A tyrosine on a helix was the landmark of this site on the target, an archaeal DUF4177 domain-containing protein. Beside it ran a strand rich in polar side chains. The binder was a 63-residue minibinder with two helices and an acidic tail. All structures and binding outcomes here were computed, and none was checked by experiment.

Target sequence: MPRLSKAARGKFRWIGVKADLNFNSRNELINIISEIMGHNGWKLYDIRNLDELCFFILRIKLEDYSNSLESLNSYEKFQTLTSSGKIKLIRQRIF

Starting binder: MSPEERKEAEAIATAFQLLVAYLAERAREAGIPRRITARLMAIGFEIPAKFFDDEEDEEEEEQ

Modelled complex:
Amino acid sequence: MPRLSKAARGKFRWIGVKADLNFNSRNELINIISEIMGHNGWKLYDIRNLDELCFFILRIKLEDYSNSLESLNSYEKFQTLTSSGKIKLIRQRIF
Amino acid sequence: MSPEERKEAEAIATAFQLLVAYLAERAREAGIPRRITARLMAIGFEIPAKFFDDEEDEEEEEQ
């Protein structure tokens, strides 16, 4: 019997990211991430501006984990902080 | 894995990822190209994540 579970659709990882700039809108951040990651395979969640920094949470496909981390950290304004399969843990760690 | 072992594993994984991020920053300040440090970040984050690869993701949240 084929499995039509989360395993059949793939697993996800959540990444907490620090950005060394503020954003005027969610769309501005989405555009920057799209330039880094392309338009598919990720989803932007929480965004929190704090002083001159911005912290956000990104969901990515598990199969893209290593490439996504490499791409995000190649951009000079972003640095990944932590990742987990549970968004609650990311929220606890960075917010 | 027991609940206590999982809590310890999560704490260690978090500490490891933060250490990798710190070392990558130090390496960038020392002149190591960002392409190299970004790859090291990906590898360093992946190592502790393997502790949890066989677990089911618990949240599929709305946008």
């Amino acid at each position: 019997m084929p499995r039509l579970s989360k395993a059949a659709r793939g697993k996800f990882r959540w990444i907490g990211v620090k950005a060394d700039l503020n954003f005027n809108s969610r769309n501005e951040l989405i555009n920057i991430i799209s330039e880094i990651m392309g338009h598919n395979g990720w989803k932007l969640y929480d965004i929190r501006n704090l002083d001159e920094l911005c912290f956000f949470i990104l969901r990515i496909k598990l199969e893209d984990y290593s490439n996504s981390l490499e791409s995000l950290n190649s951009y000079e304004k972003f640095q990944t902080l932590t990742s987990s399969g549970k968004i609650k843990l990311i929220r606890q760690r960075i917010f | 894995m027991s609940p206590e072992e999982r809590k310890e594993a999560e704490a260690i994984a978090t500490a490891f990822q933060l250490l990798v991020a710190y070392l990558a920053e130090r390496a960038r300040e020392a002149g190591i190209p960002r392409r190299i440090t970004a790859r090291l970040m990906a590898i360093g984050f992946e190592i502790p994540a393997k502790f949890f690869d066989d677990e089911e993701d618990e949240e599929e949240e709305e946008q």

In the starting model, the binder's second helix lay along target Y65 to S74, while its first reached target T82, S83 and R93. Each trial placed substitutions in the baseline, the best binder so far. They came three at a time, so any single residue's role is an inference.

## Trial 1

Modeling suggested that Q17Y/L18V/D57M cost the binder affinity. No reliable pose emerged. Q17 had hydrogen-bonded to target T82 and S83, and D57 had formed a salt bridge with target R13. A bulky ring and an uncharged methionine were plausibly poor stand-ins. L18 had only grazed target L81.

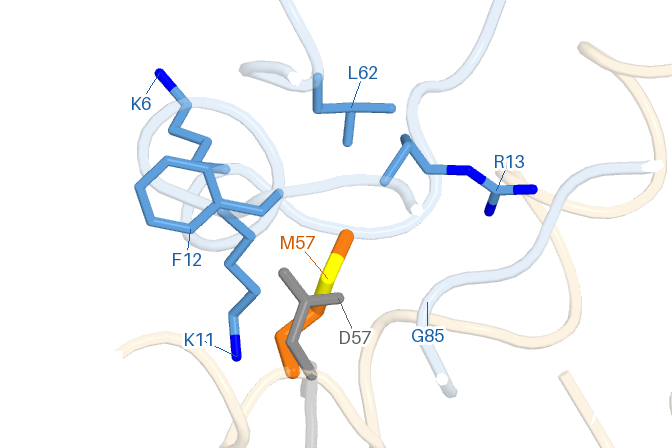
D57M near target K6, K11, F12 and R13, with the old side chain gray, the new one orange and target residues blue. Each close-up shows one of several predicted models, with close polar atoms joined by dashes; the discussion ignores those that don't recur across predictions.

## Trial 2

Against the target, F45L/E46M/E61Q was predicted to perform worse than the baseline. Its placement was uncertain. F45 had covered target L69 and the T80 to T82 strand, a span leucine may fill less well than a flat ring. E46 had rested on target Y65, while E61 was peripheral.

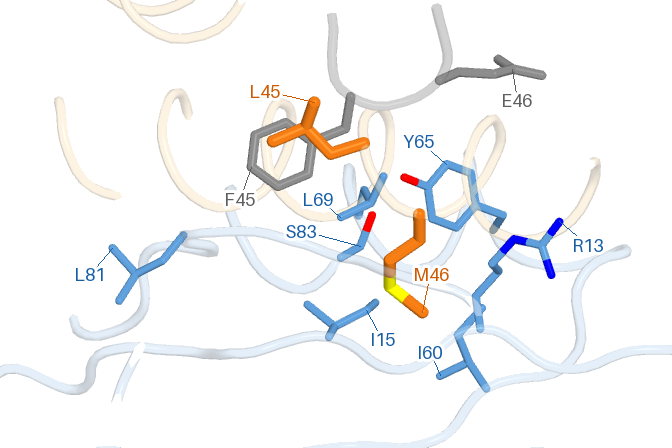
F45L/E46M overlaid on the earlier pose, near target Y65, L69, L81 and S83.

## Trial 3

The A42V/F45L/E58Y variant was expected to bind less strongly than the baseline. It too lacked a convincing pose, making the shared F45L a suspect. A42 had sat against target S66, L69 and E70, and E58 against target K86, whose charge tyrosine could not complement.

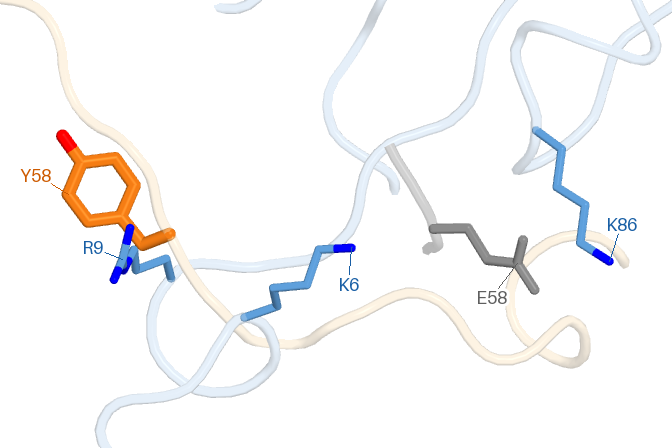
E58Y overlaid on the earlier pose, near target K6, R9 and K86.

## Trial 4

With M41Q/F45H/A49F, the binder gained predicted affinity. Q41 kept methionine's contact with target N73 and added a hydrogen bond to the target T80 backbone. H45 retained most of phenylalanine's packing while hydrogen-bonding to target T80 and S83, so a polar ring seemed to suit this hydroxyl-rich strand. F49 extended alanine's contact with target Y65 to R13 and S84. Although hydrogen bonds from binder Q17 and R28 were lost, this became the baseline.

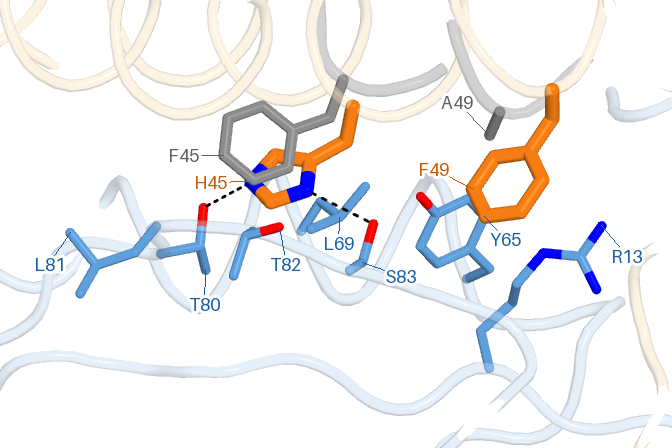
F45H/A49F among target R13, Y65, L69, T80 and S83.

## Trial 5

R34F/F49V/E59D performed far worse than the baseline in the predictions. The model could not place it confidently. R34 had hydrogen-bonded to the backbone of target N73, Y75 and E76, which a phenylalanine side chain cannot do. Valine probably lacked the reach of F49, and E59D shortened a side chain that had touched target W14.

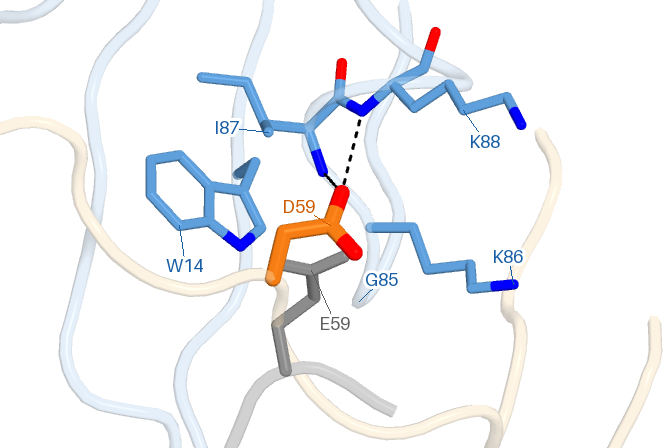
E59D near target W14, G85 and K86.

## Trial 6

Computed binding was far stronger for T14G/A42T/D54G than for the baseline. T42 touched target E70 as well as L69, where A42 had by then touched only L69. G14 gave up threonine's hydrogen bond to target R93, but binder E10 now reached target L89 and R93, perhaps because glycine let the helix settle closer. Position 54 made no lasting contact either way. All three were carried forward.

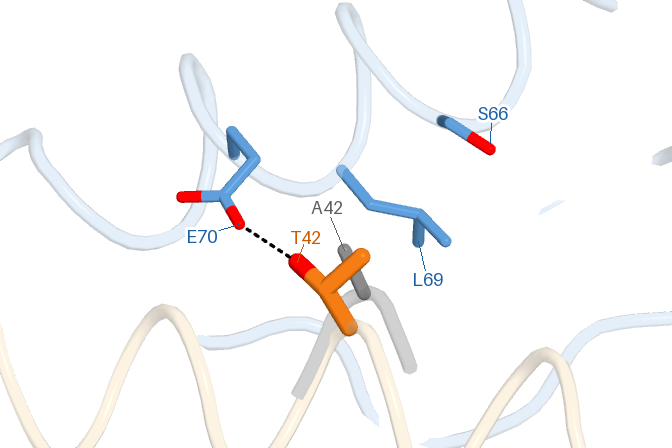
A42T beside target S66, L69 and E70.

## Trial 7

Modeling suggested that Q17N/E46L/Q63L weakened binding. N17 preserved glutamine's contacts with target T82 and S83, and position 63 stayed free. L46 traded a hydrogen bond to target S66 for packing on Y65, S66 and L69, while binder H45 lost its backbone hydrogen bond to target Y65. The added hydrophobic contact apparently did not compensate.

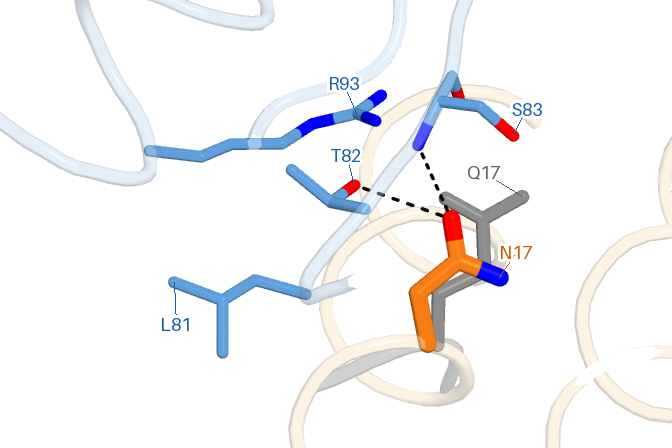
Q17N beside target T82, S83 and R93.

## Trial 8

Against the target, E46P/E60Q/E61D was predicted to fare far worse than the baseline. No dependable pose was found. Proline removed the side chain that bonded to target S66 and probably distorted the second helix right beside H45. In the tail, E60 had touched target K11, while E61 had no regular partner.

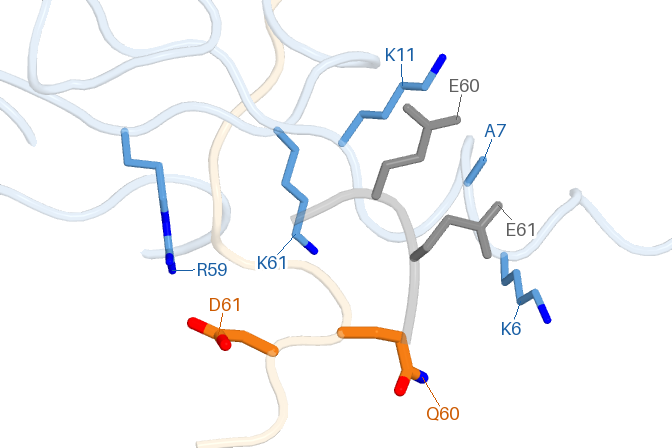
E60Q/E61D overlaid on the earlier pose, near target K6, K11 and K61.

## Trial 9

The R28F/A38F/E56D variant was expected to bind far less strongly, and its position was unresolved. A38 had fitted against target N73, where a phenyl ring may have found no room. R28 and E56 had only brushed target Q79 and K86, respectively.

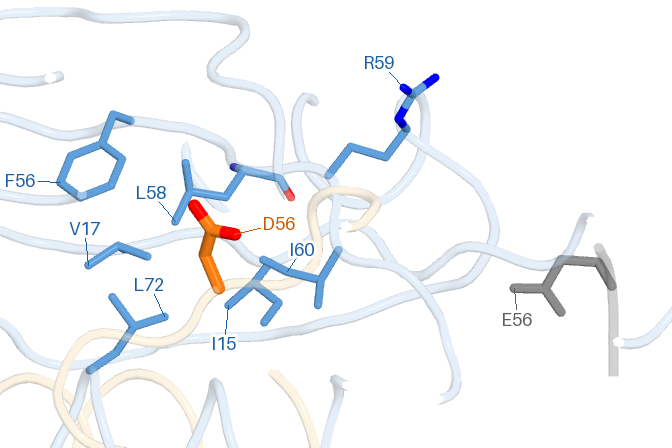
E56D overlaid on the earlier pose, with target I15, F56, L58 and R59.

## Trial 10

Upon Q17H/E46L/E61K, modeled affinity fell. H17 kept the hydrogen bonds to target T82 and S83, and K61 found no partner. L46 again exchanged the target S66 hydrogen bond for packing, which strengthened the suspicion against it. Elsewhere, binder F49 left target S84, and binder E10 switched its salt bridge from target K86 to R93.

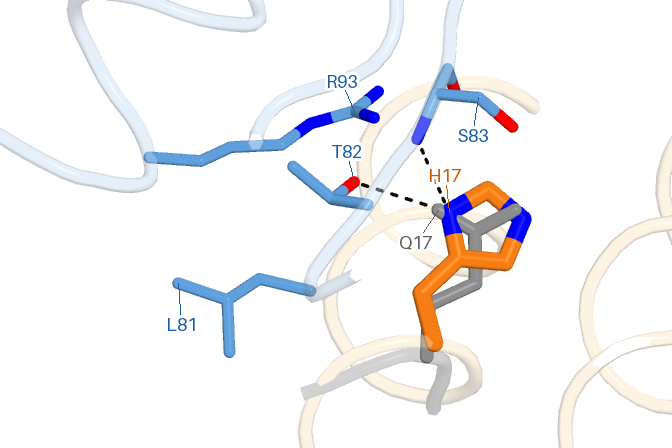
Q17H beside target T82, S83 and R93.

## Trial 11

A38G/E46D/D57N performed worse than the baseline in the model. G38 scarcely reached target N73, and D46, a methylene shorter than glutamate, no longer bonded to target S66. N57 still touched target K11. Binder H45 and F49 each lost an interaction with target Y65, suggesting that the second helix had loosened.

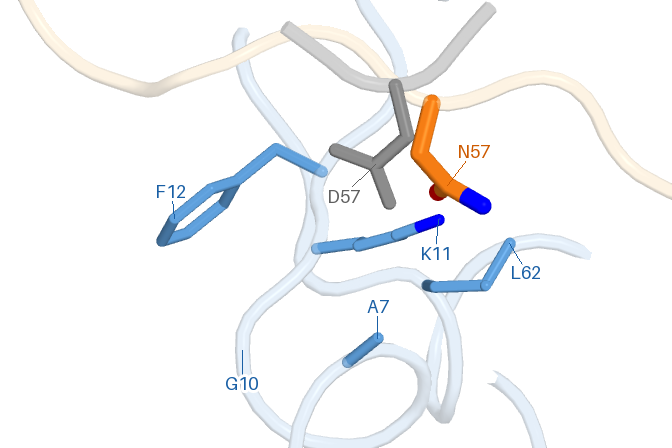
D57N near target G10, K11 and F12.

## Trial 12

Predicted binding was far weaker for Q17E/A24F/R39A. There was no trustworthy pose to inspect. Unlike glutamine, glutamate has no side-chain hydrogen bond donor, which may have mattered at target T82 and S83. A24F added bulk near target Q79, and R39A removed a positive charge near target E70, though both original contacts had been marginal.

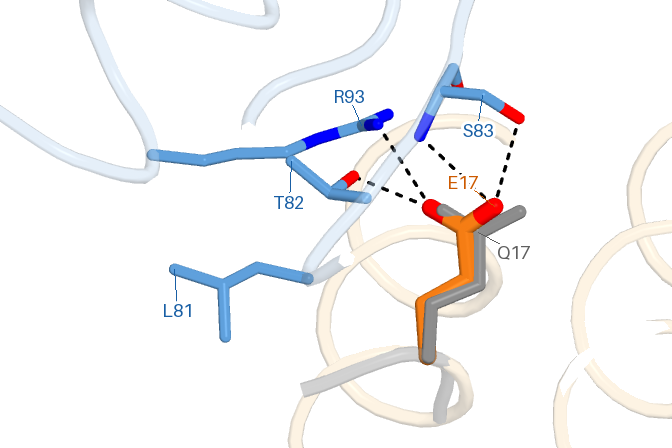
Q17E near target L81, T82 and S83.

## Trial 13

Modeling suggested that F51M/E56P/E58D raised affinity. Position 51 had no steady contact before or after, and P56 and D58 let go of target K86, which both glutamates had touched to some degree. The contacts did not explain the gain. This variant became the baseline.

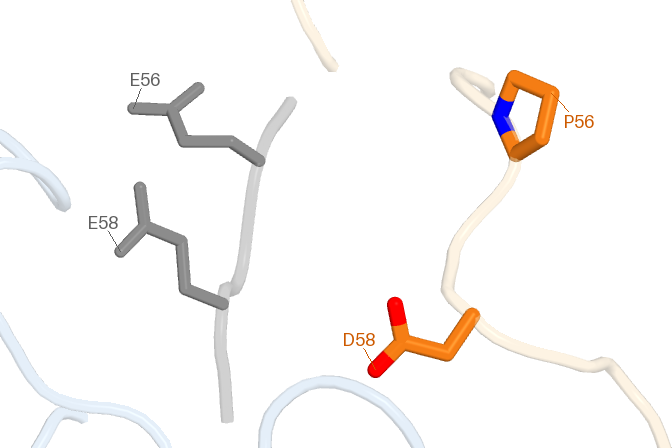
E56P/E58D with the old binder overlaid on the new pose and no target residue close enough to draw.

## Trial 14

Against the target, I12L/A15E/Q41N was predicted to do worse than the baseline. Positions 12 and 15 stayed out of contact. N41 still touched target N73 but lost glutamine's hydrogen bonds to target Q79 and T80, probably being too short to reach the strand. The binder shifted, and its R34 lost backbone bonds to target Y75 and F78.

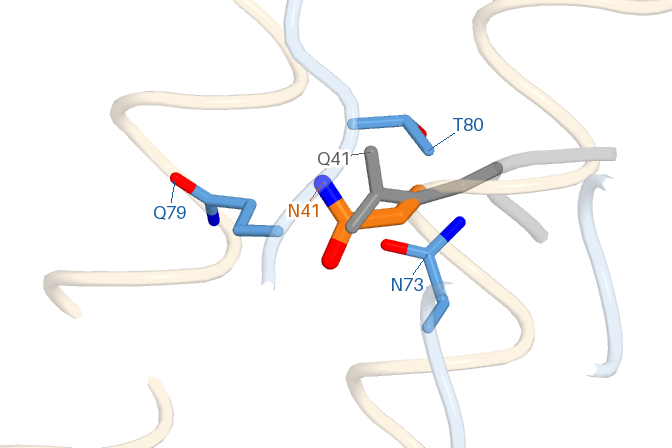
Q41N near target N73, Q79 and T80.

## Trial 15

The E10Q/A13E/R28W variant was expected to bind far less strongly. Q10 lost the salt bridge to target K86, while E13 formed one with target R93 and W28 leaned on target E76. The new contacts came with a shifted pose that pulled binder L18 off target T82 and binder R34 off its packing with target N73 and S74, perhaps the greater cost.

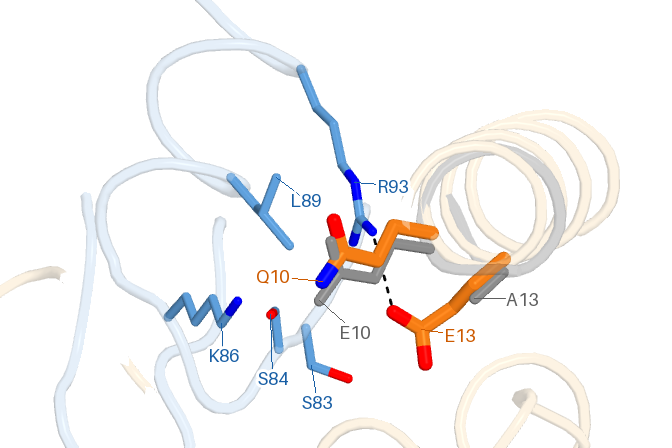
E10Q/A13E near target K86, L89 and R93.

## Trial 16

With A24N/E25S/R28H, computed affinity dropped sharply. S25 could not keep glutamate's salt bridge to target K18, and positions 24 and 28 lost their faint contact with target Q79. The binder moved, again loosening its L18 and R34. That charge pair may have helped hold the first helix in place.

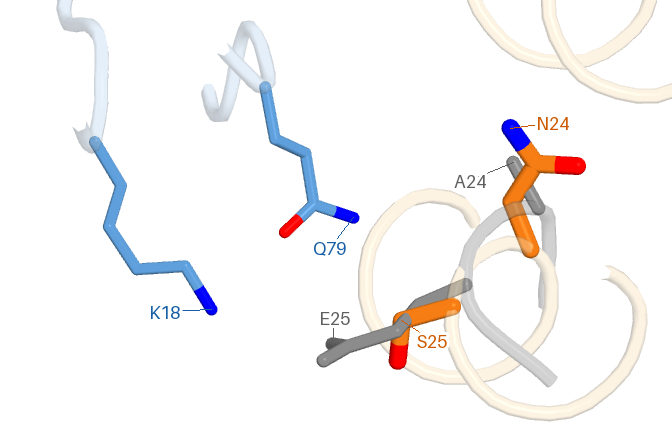
A24N/E25S near target K18 and Q79.

## Trial 17

R34K/T42I/E59Y was predicted to perform far worse than the baseline. K34 kept some backbone hydrogen bonds but lost the one to target N73 and most of arginine's packing. I42 still touched target L69 and E70 but, lacking a hydroxyl, dropped the hydrogen bonds T42 had by then formed with that glutamate. Y59 barely met the target, and the pose shifted. Both helix positions seemed to need their particular polar groups.

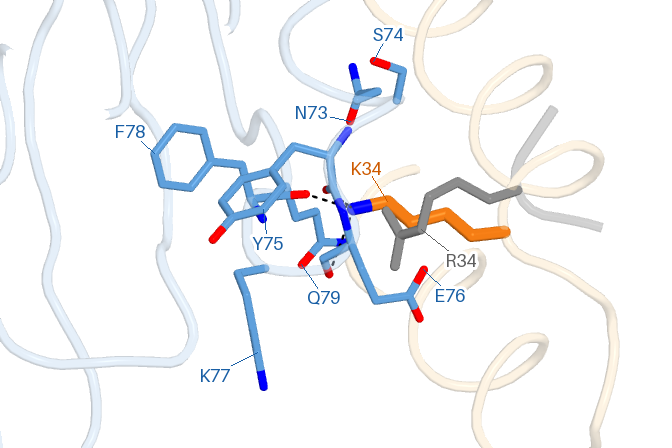
R34K beside target N73, S74, Y75, E76 and F78.

## Trial 18

Modeled binding was far weaker for Q17L/A21V/E25Q. No clear pose remained. Leucine could not supply the side-chain hydrogen bonding of Q17 at target T82, and Q25 lacked the charge to pair with target K18. Valine may also have crowded the spot where A21 lay against target Q79 and L81.

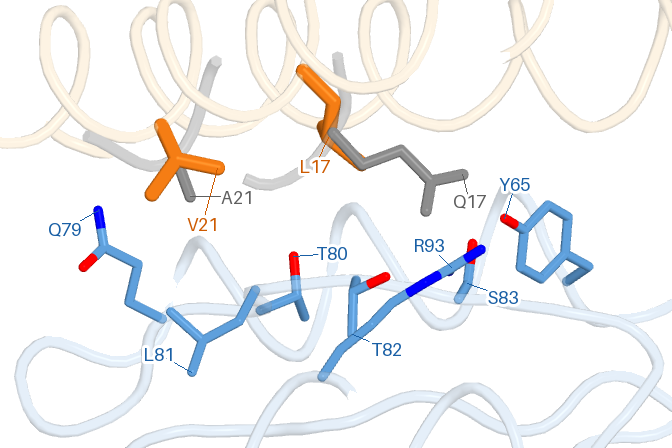
Q17L/A21V near target Q79, L81, T82 and S83.

## Trial 19

Modeling suggested that Q17N/A38V/E62F caused a large loss of affinity. The binder could not be placed reliably. N17 had kept its contacts in trial 7, and E62 had no steady partner, so suspicion fell on a branched valine where A38 had fitted against target N73.

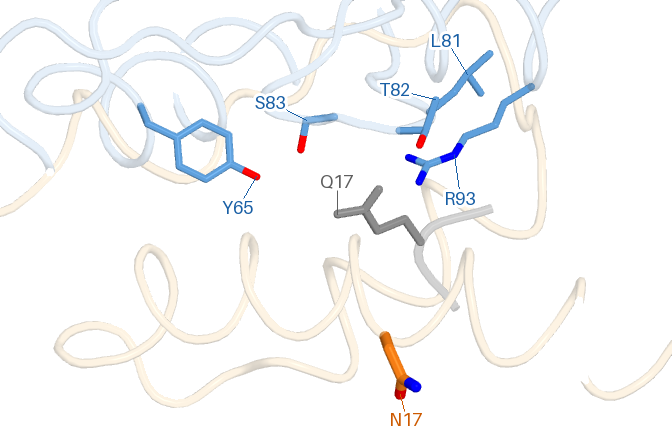
Q17N overlaid on the earlier pose, near target T82, S83 and R93.

## The final design

The best design came from trial 13 and combined M41Q/F45H/A49F, T14G/A42T/D54G and F51M/E56P/E58D. Its interface was modeled with confidence, and it was predicted to bind far better than the starting binder.

Final binder: MSPEERKEAEAIAGAFQLLVAYLAERAREAGIPRRITARLQTIGHEIPFKMFDGEPDDEEEEQ

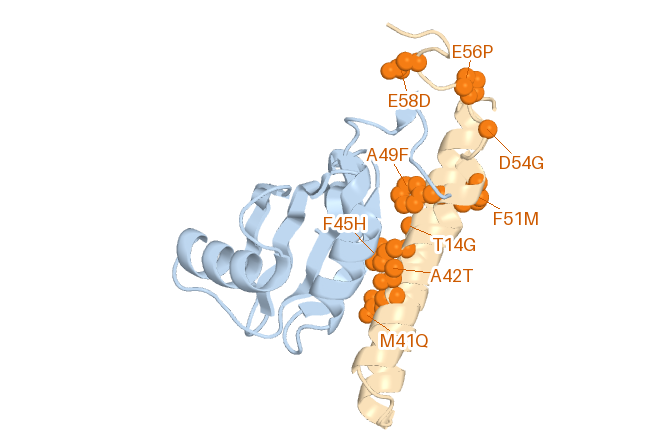
The final complex, with the target pale blue, the binder pale orange and side chains changed from the start shown as orange spheres.

## What the target wants

The predictions favored a second helix combining packing with well-placed polar groups. That meant arginine at 34 for the target backbone from N73 to F78, glutamine at 41 to reach target Q79 and T80, and threonine at 42 for target E70. Further along, they favored histidine at 45 for target T80 and S83, glutamate at 46 for target S66, and phenylalanine at 49 against target Y65.

On the first helix, they favored glutamine at 17 for target T82 and S83, leucine at 18 against target L81 and T82, and glutamates at 10 and 25 opposite target K86 and K18. Alanine suited the close approaches at 21 and 38.

Variants were predicted to fare worse when they shortened or neutralized these polar side chains, swapped them for hydrophobic ones, changed the size of residue 38, replaced R28 or put proline in the second helix. The tail made no steady contact in the final model. Since no substitution was tested alone, these preferences remain inferences from combinations.